# Design review: a minibinder against a cyanobacterial DUF2808 protein

The target, a DUF2808 domain-containing protein from Cyanophyceae: MTSDDFQSNPQSRISSSSAGLASASLSSVRRKSALPLVRRAVRSSSDDTFATARSLGTYTGGRLNLRRRDSLSGQDRIDIFSLIVPNGVTLPAAAFRFSIQKGRVRYTLLGSVPSFGIPPQANFTQVLKGQGQINTNSVANTFGAPVVVYFQFERLGKKPTRYNFRVTSG

The starting minibinder, 79 residues long: MLKLKRGDAILILWPLQVNGKTYYTFWFKVGDEIKSANTTELPLTVTIKAGDYEYTFIIVKGDDDDPNDVTVRLYKRRR

Backbone model:
């Protein structure tokens, strides 16, 4: 039997902010855009796999300000968006604000490291309903390779669901 | 996010704080074998069988509030 020990004690000065489990937030005005049946999902079903995720681009620093709105109707049960975070870049502390028009959506935040053969793996998941906000602390990418962050939205029912999200820092 | 390598074993740690709570994601890679775990609590023990060996990772939380501050022990046993 061979035993091989190693230890990791990285020094990271990530500011932890104490945010409550349930933000008793004031309901924000939800964008009402009830559309007829001719408004099929403007996004093709091609964004329902990680390989065909819709790109939000590459975050290289500065203010984070991402927003999308879309729908999950019919056979379009999953929307996936991707963001590339290069090595040496710090994703800032951010507020993920969402509005779910009807029904419930399972939101999953995933990460992958493609150059190392690391497939997308879920980090955090939460069922979303109505309006709300999720806060994340800053995360430095010191891995030595680009990281791809995925934002996945899965409809949890048969009814069409519209969602709106915005991720901002500062 | 950290990569730790010892011999044929690679551990990748991604701690993410969401509303003040830490969610740990680990990827364990030994040769072609990949295993993942998600947890909000440590310690965590993961065993991977690869070829003629069984690898056991034991991850223990460090002494401070830094989510990257963990101790990883790796045991490799011939099967």
């Amino acid at each position: 039997m061979t035993s091989d020990d190693f230890q990791s004690n990285p020094q990271s000065r990530i500011s932890s902010s104490s945010a409550g489990l349930a933000s008793a937030s004031l309901s924000s005005v939800r964008r009402k855009s009830a559309l007829p049946l001719v408004r099929r999902a403007v996004r093709s079903s091609s964004d329902d796999t990680f390989a065909t995720a819709r790109s939000l681009g590459t975050y290289t620093g500065g203010r984070l300000n991402l927003r999308r709105r879309d729908s999950l109707s019919g056979q379009d049960r999953i929307d996936i968006f991707s963001l590339i975070v290069p090595n040496g870049v710090t994703l800032p502390a951010a507020a993920f604000r969402f509005s779910i028009q009807k029904g419930r959506v399972r939101y999953t935040l995933l990460g992958s490291v493609p150059s190392f053969g690391i497939p997308p793996q879920a980090n955090f998941t939460q069922v979303l309903k109505g309006q709300g906000q999720i806060n994340t602390n800053s995360v430095a990418n010191t891995f030595g390779a680009p990281v791809v962050v995925y934002f996945q939205f899965e409809r949890l029912g048969k009814k069409p669901t519209r969602y709106n999200f915005r991720v901002t820092s500062g | 996010m950290l990569k730790l390598k010892r011999g044929d074993a690679i551990l990748i740690l991604w701690p993410l704080q969401v509303n003040g709570k830490t969610y740990y994601t680990f990827w364990f890679k030994v040769g072609d074998e990949i295993k993942s775990a998600n947890t909000t609590e440590l310690p965590l023990t993961v065993t991977i069988k690869a070829g003629d060996y069984e690898y056991t990772f034991i991850i223990v939380k460090g002494d401070d509030d830094d989510p990257n501050d963990v101790t990883v022990r790796l045991y490799k046993r011939r099967r």

The site combines target strands bearing L109, Q121, N123 and F124 with loops bearing I118, N137 and F143, and a helix bearing F116. It offers both nonpolar side chains and backbone groups available for hydrogen bonding. The starting binder meets it mainly through strands 1 to 3, while strand 7 lies along the target's N-terminus.

All structures here are computer models, and every binding effect is predicted from them, not measured. Each variant is compared with the parent sequence, meaning the best design up to that point. Residues belong to the binder unless marked as the target's.

## Y to R at position 23, D to T at 66, L to Y at 74

These replacements are expected to make little difference, so the parent sequence stays. On strand 3, Y23 rests against target F124, which arginine only grazes. Position 74 loses its backbone hydrogen bond to target D4, and loop position 66 has no steady contact either way. New contacts in the shifted pose, including W14 with target V139, may offset the losses.

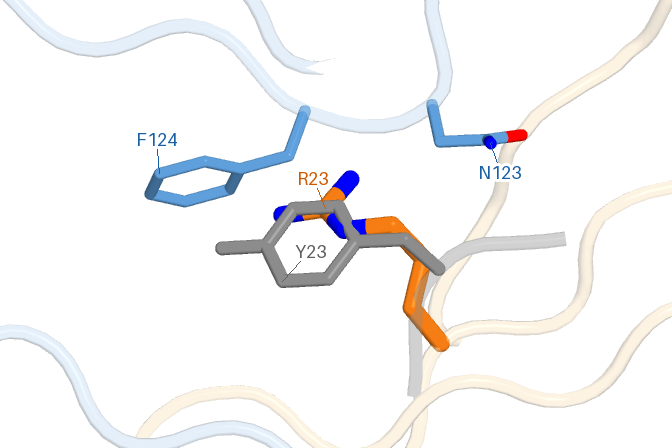
Y to R at position 23, with the old side chain in gray, the new one in orange, and target N123 and F124 in blue. Only one of the repeated predictions is pictured each time, with dashes for its possible hydrogen bonds; a bond that most other predictions lack is treated as absent in the text.

## L to I at position 16, N to Q at 38, K to L at 76

The expected effect is neutral, and nothing is kept. L16 on strand 2 reaches target L109, N123 and T136, whereas isoleucine, branched nearer the backbone, retains only target N123. Position 76 stops pairing with target T2. The longer Q38 hydrogen-bonds to the backbone of target N123, possibly compensating.

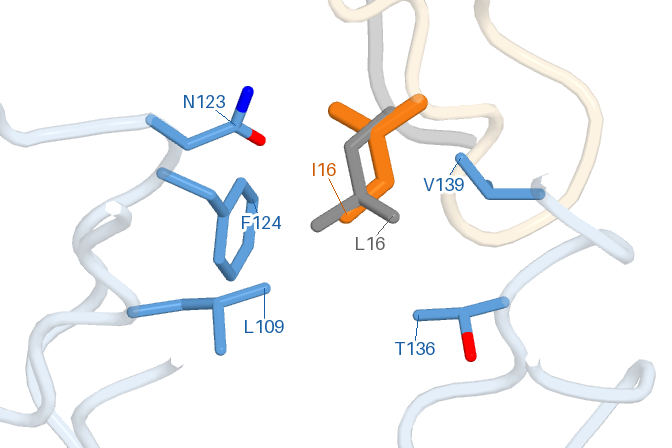
L to I at position 16, beside target L109, N123 and T136.

## Y to H at position 23, R to K at 73

This pair is expected to help, and both replacements enter the parent sequence. Histidine keeps a ring against target F124 and adds a backbone hydrogen bond with target N123. K73 gives up arginine's salt bridge to target D5, and strand 7 also releases target M1 and T2. Those N-terminal contacts therefore look dispensable, although neither replacement can be credited alone.

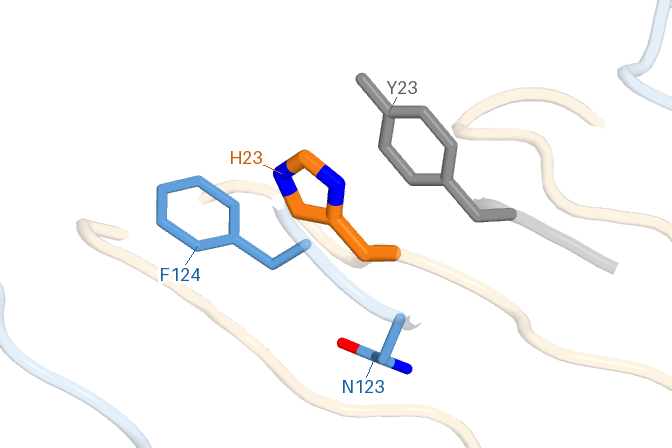
Y to H at position 23, beside target N123 and F124.

## L to N at position 4, Q to S at 17, N to F at 19, I to T at 34

Together these are expected to hurt and are dropped. Loop residue N19 touches target I134 and hydrogen-bonds to the backbone of target N135; phenylalanine loses all of this. S17 still bonds to target N137, but without glutamine's packing or backbone pairing. Positions 4 and 34 have little contact before or after, so disrupted pairing along target N135 to N137 is a plausible cause. M1 also loses contacts in the shifted pose.

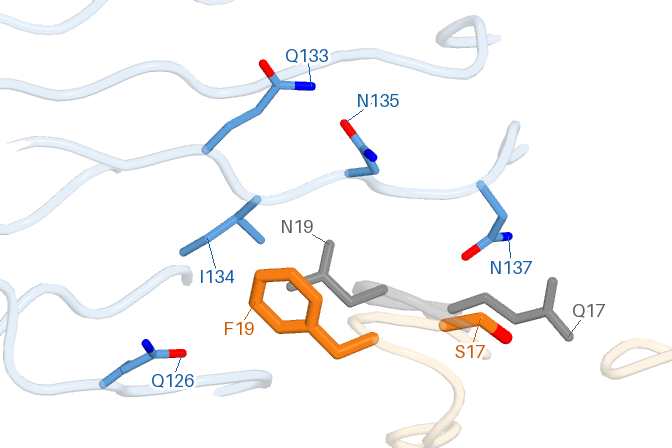
Q to S at position 17 and N to F at 19, near target I134, N135 and N137.

## L to H at position 2, R to I at 6, L to K at 42, L to N at 74

This variant is expected to hurt binding and is set aside. R6 and L74 both lean on target F6, and neither successor does. Position 2 remains marginal and position 42 has no steady contact. H23 also loses its bond with target N123, and I12 leaves target F116, so the cost may be partly indirect.

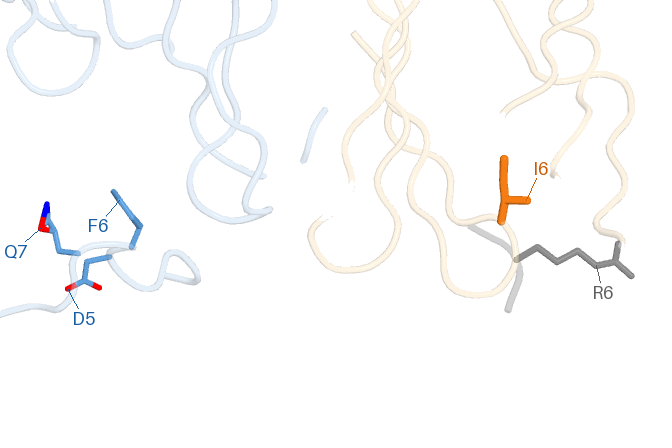
R to I at position 6, near target D5, F6 and Q7.

## I to L at position 12, H to Y at 23, S to A at 36

The combination is expected to help and becomes the parent sequence. L12 occupies the same nonpolar patch as isoleucine, formed by target F116, I118 and F143. Y23 stays against target F124 but loses the bond with target N123, while A36 keeps touching target Q121 without serine's hydrogen bond. N38 gains a bond to the backbone of target N123. Leucine may fit its patch better, but the contacts do not clearly explain the gain.

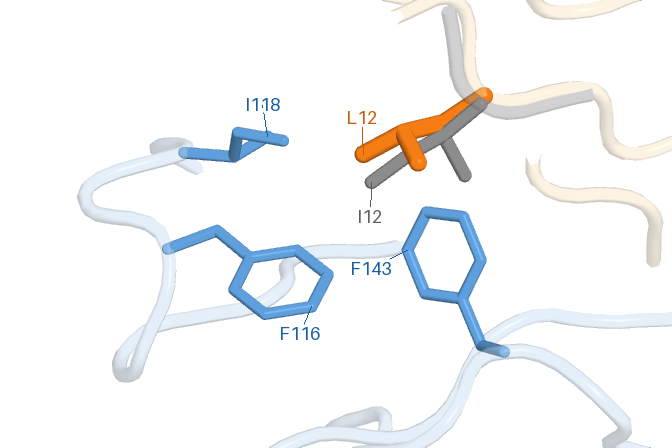
I to L at position 12, among target F116, I118 and F143.

## K to F at position 3, L to I at 12, Y to L at 75

These changes are expected to hurt, leaving the parent sequence in place. K3 and L12 both contact target F116, and their replacements lose it while retaining target F143. W14 also slips off target L110 and G111. Thinner coverage of this surface probably outweighs the new contact between L75 and target M1.

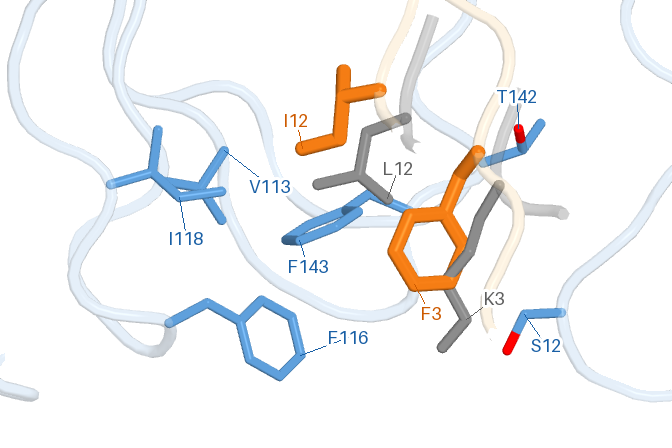
K to F at position 3 and L to I at 12, with target F116, I118 and F143.

## L to S at position 2, Y to H at 23, R to K at 77

Predicted binding is about unchanged, and the variant is not adopted. H23 holds target F124 and adds packing and a backbone hydrogen bond with target N123. Positions 2 and 77 are peripheral in both forms. Histidine's extra contacts evidently do not guarantee a gain.

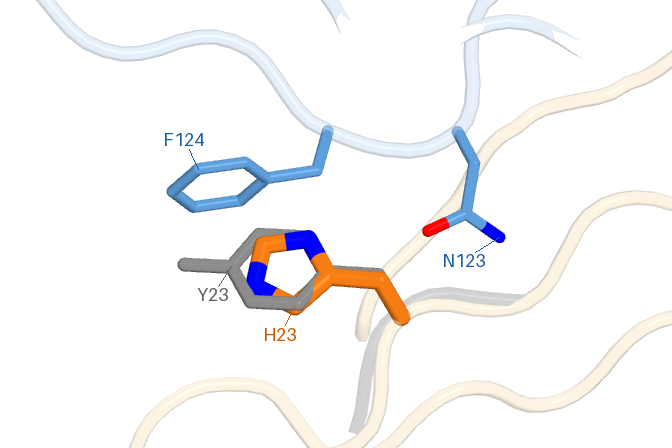
Y to H at position 23 beside target N123 and F124, with the old binder overlaid on the new pose.

## R to A at position 6, W to F at 27, D to N at 69, K to R at 76

This set is expected neither to help nor to hurt, and is not kept. The smaller F27 ring retains target I118 and Q121 but no longer reaches target G111. A6 still touches target F6. N69 loses a salt bridge to target R13, while R76 gains backbone pairing with target T2, so losses and gains may cancel.

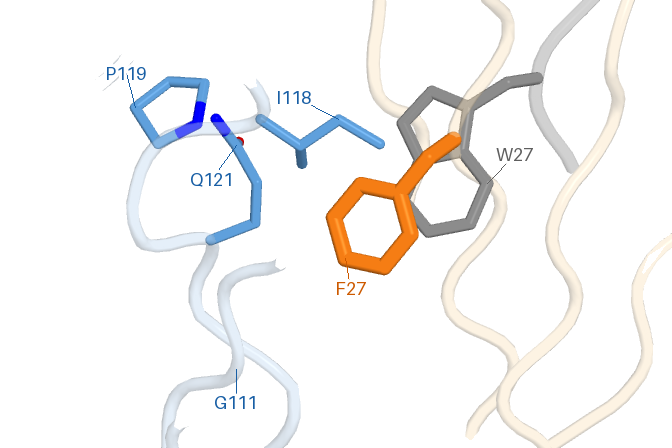
W to F at position 27, near target G111, I118 and Q121.

## T to Q at position 25, F to A at 57, D to E at 69

No clear change is expected, so the parent sequence stands. On strand 3, glutamine preserves threonine's hydrogen bond to target N123 and also bonds to the backbone of target Q121. Against that, E69 loses the salt bridge to target R13, and M1 stops pairing with target A140. Position 57 has no steady target contact in either form.

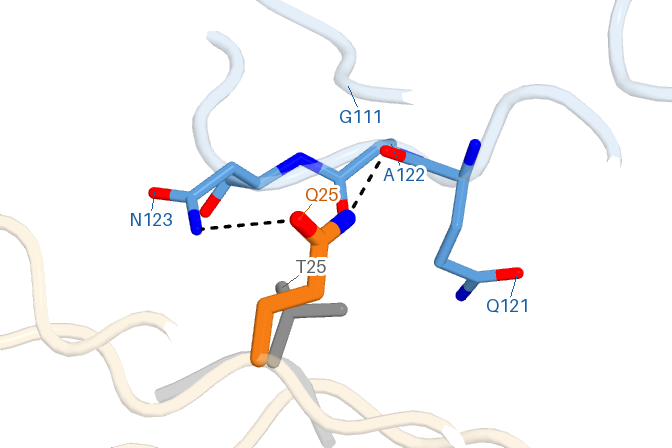
T to Q at position 25 near target Q121, A122 and N123, with the old binder overlaid on the new pose.

## L to M at position 16, N to I at 19, Y to W at 23

These replacements are expected to hurt and are discarded. M16 keeps leucine's partners and adds target F124, which W23 also still contacts. I19, however, loses the hydrogen bonds to target N135. This is the likeliest cause, since isoleucine, like the earlier phenylalanine, has no polar side chain to offer that backbone.

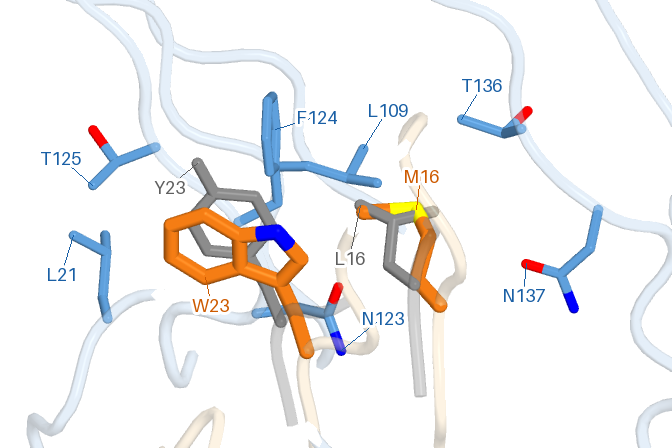
L to M at position 16 and Y to W at 23, with target L109, N123, F124 and T136.

## M to L at position 1, W to Y at 14, D to I at 64, Y to D at 75

The variant is expected to hurt, and the parent sequence is retained. The broad W14 ring covers target L109, L110, G111 and N123; tyrosine reaches only target N123 and V139. L1 preserves the backbone bonds but trades target V147 for other neighbours. I64 loses a salt bridge to target R13, and position 75 has little contact to lose. Reduced aromatic coverage and the missing salt bridge could both contribute.

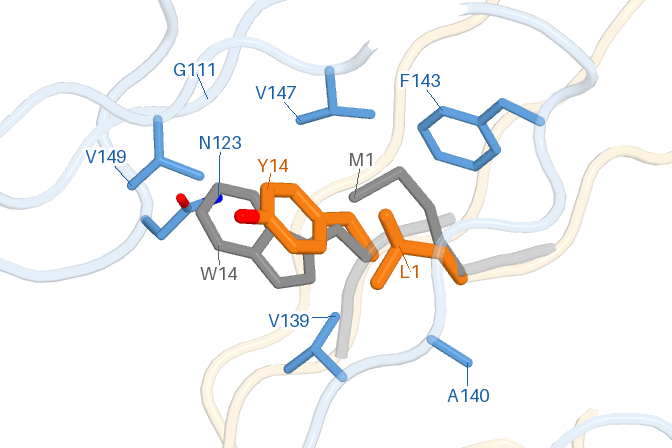
M to L at position 1 and W to Y at 14, near target G111, N123, V139 and F143.

## M to F at position 1, L to Q at 12, P to N at 15, L to E at 16

This combination is expected to hurt severely and is dropped. The modelled pose is too uncertain to assign new contacts. In the parent sequence, M1 meets target F143 and V147, L12 sits in its nonpolar patch, L16 reaches target L109, and P15 is peripheral. Burying polar glutamine and charged glutamate in place of the leucines is probably costly, though the other replacements may share responsibility.

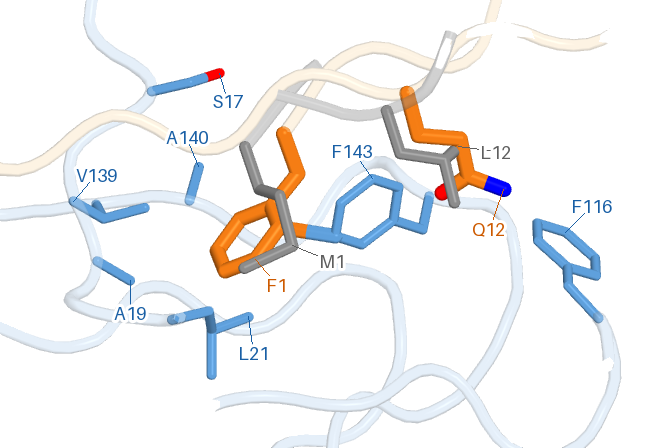
M to F at position 1 and L to Q at 12, with target F116, V139, A140 and F143.

## L to F at position 4, Y to H at 23, G to D at 51, Y to E at 75

These are expected to help, and all pass into the parent sequence. H23 lies against target N123 as well as target F124, while F4, D51 and E75 make no steady target contact. In the shifted pose, L16 gains target F124, N19 gains target I134, and T25 bonds to the backbone of target A122. A closer fit here may explain the result, but the same histidine replacement appears in an earlier neutral variant and cannot take sole credit.

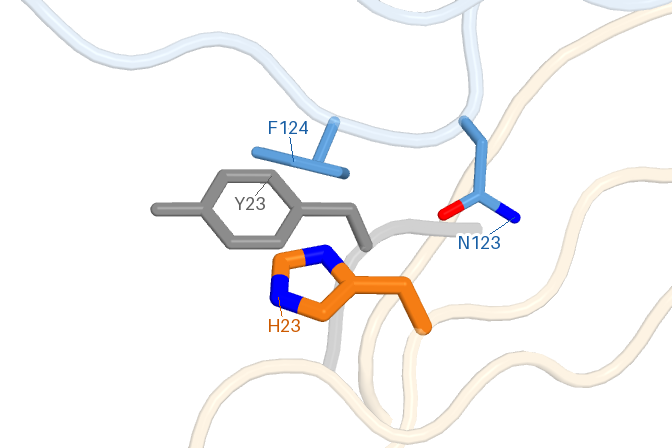
Y to H at position 23, next to target N123 and F124.

## K to P at position 3, V to Y at 18, V to I at 72, E to R at 75

This set is expected to hurt greatly and is not kept. P3 still touches target F143 but loses lysine's hydrogen bond to its backbone, and proline generally suits strands poorly. Y18 extends beyond target F124 to target Q126 and I134, while positions 72 and 75 hardly engage. The binder adopts a different pose, perhaps through strand distortion or the added bulk at 18.

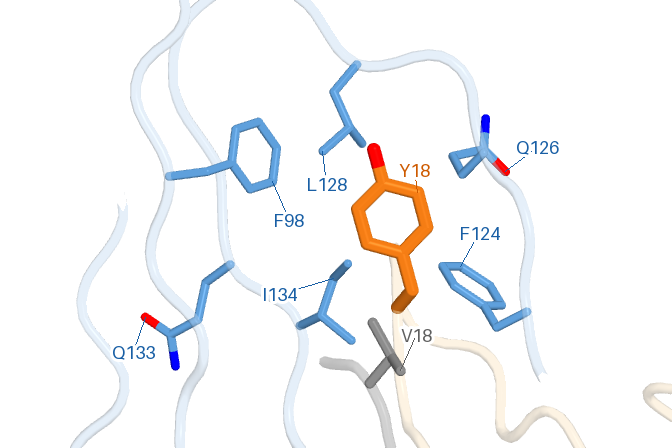
V to Y at position 18 near target F124, Q126 and I134, with the old binder overlaid on the new pose.

## K to R at position 3, A to K at 37

The pair is expected to hurt, so the parent sequence stays. Arginine reproduces lysine's contacts with target F143, and position 37 on strand 4 loses only a glancing contact with target Q121. These local changes explain little. The cost may lie elsewhere, as L16 leaves target F124 and W27 loses its hydrogen bond to the backbone of target P119.

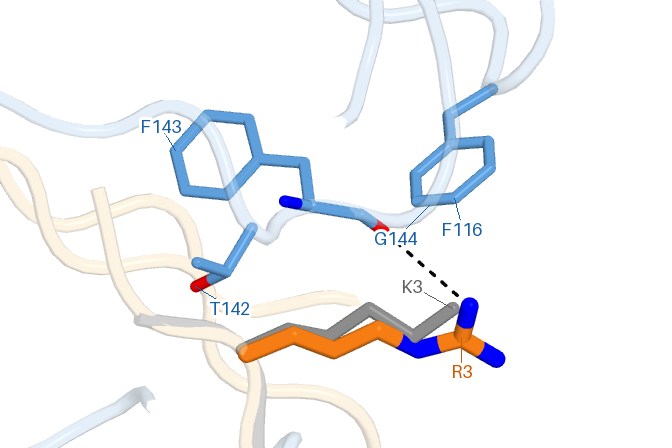
K to R at position 3, beside target F116, T142 and F143.

## L to S at position 2, K to E at 3, N to D at 19, A to E at 37

These replacements are expected to hurt by a wide margin and are discarded. E3 loses both the packing and the hydrogen bond at target F143. D19 preserves the bonds to target N135 and adds another, while positions 2 and 37 remain marginal. L16 again leaves target F124, and W27 loses its bond to target P119. Charge reversal at position 3 is the leading suspect, although the added negative charge overall may also matter.

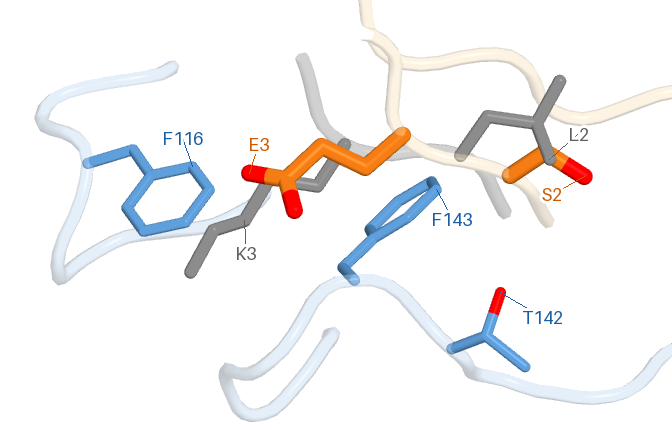
K to E at position 3 and L to S at 2, near target F116, T142 and F143.

## The final design and what the target wants

The best design overall is the variant that introduces F4, H23, D51 and E75: MLKFKRGDAILLLWPLQVNGKTHYTFWFKVGDEIKAANTTELPLTVTIKADDYEYTFIIVKGDDDDPNDVTVKLEKRRR

It also inherits L12, A36 and K73. It is predicted to bind far better than the starting design, and its interface is modelled with confidence.

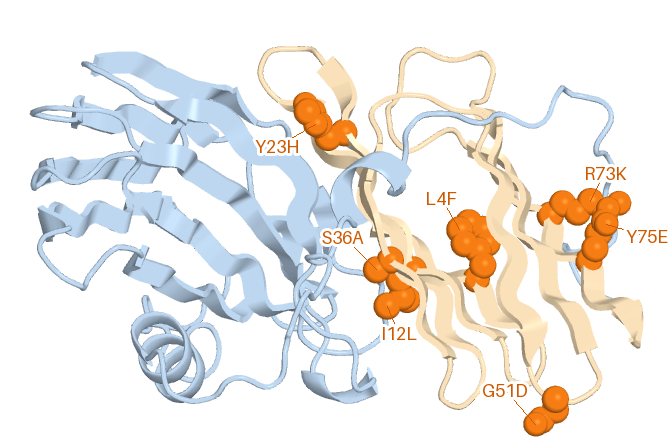
The final complex, with the target in pale blue, the binder in pale orange and side chains that differ from the start as orange spheres.

The predictions favor a nonpolar face on strand 2: leucine at 12 against target F116, I118 and F143, tryptophan at 14 across target L109 to G111, and aliphatic residues at 16 and 18 beside target F124. Hydrogen bonds flank that face, from M1 to target A140 and T142, Q17 to target N137, and a small polar residue at 19 to target N135. Lysine is the favored residue at 3, where it both lies against target F143 and bonds to its backbone.

Along target Q121 to F124, the predictions allow more freedom: histidine or tyrosine at 23, a hydrogen-bonding side chain at 25 and 38, an aromatic ring at 27 and a small residue at 36. Strand 7's contacts with the target's extreme N-terminus appear expendable.

They disfavor variants with polar residues at 12 and 16, a smaller ring at 14, a bulky ring at 18, hydrophobic residues at 19, or proline or glutamate at 3. Because every variant combines replacements, each of these preferences remains an inference.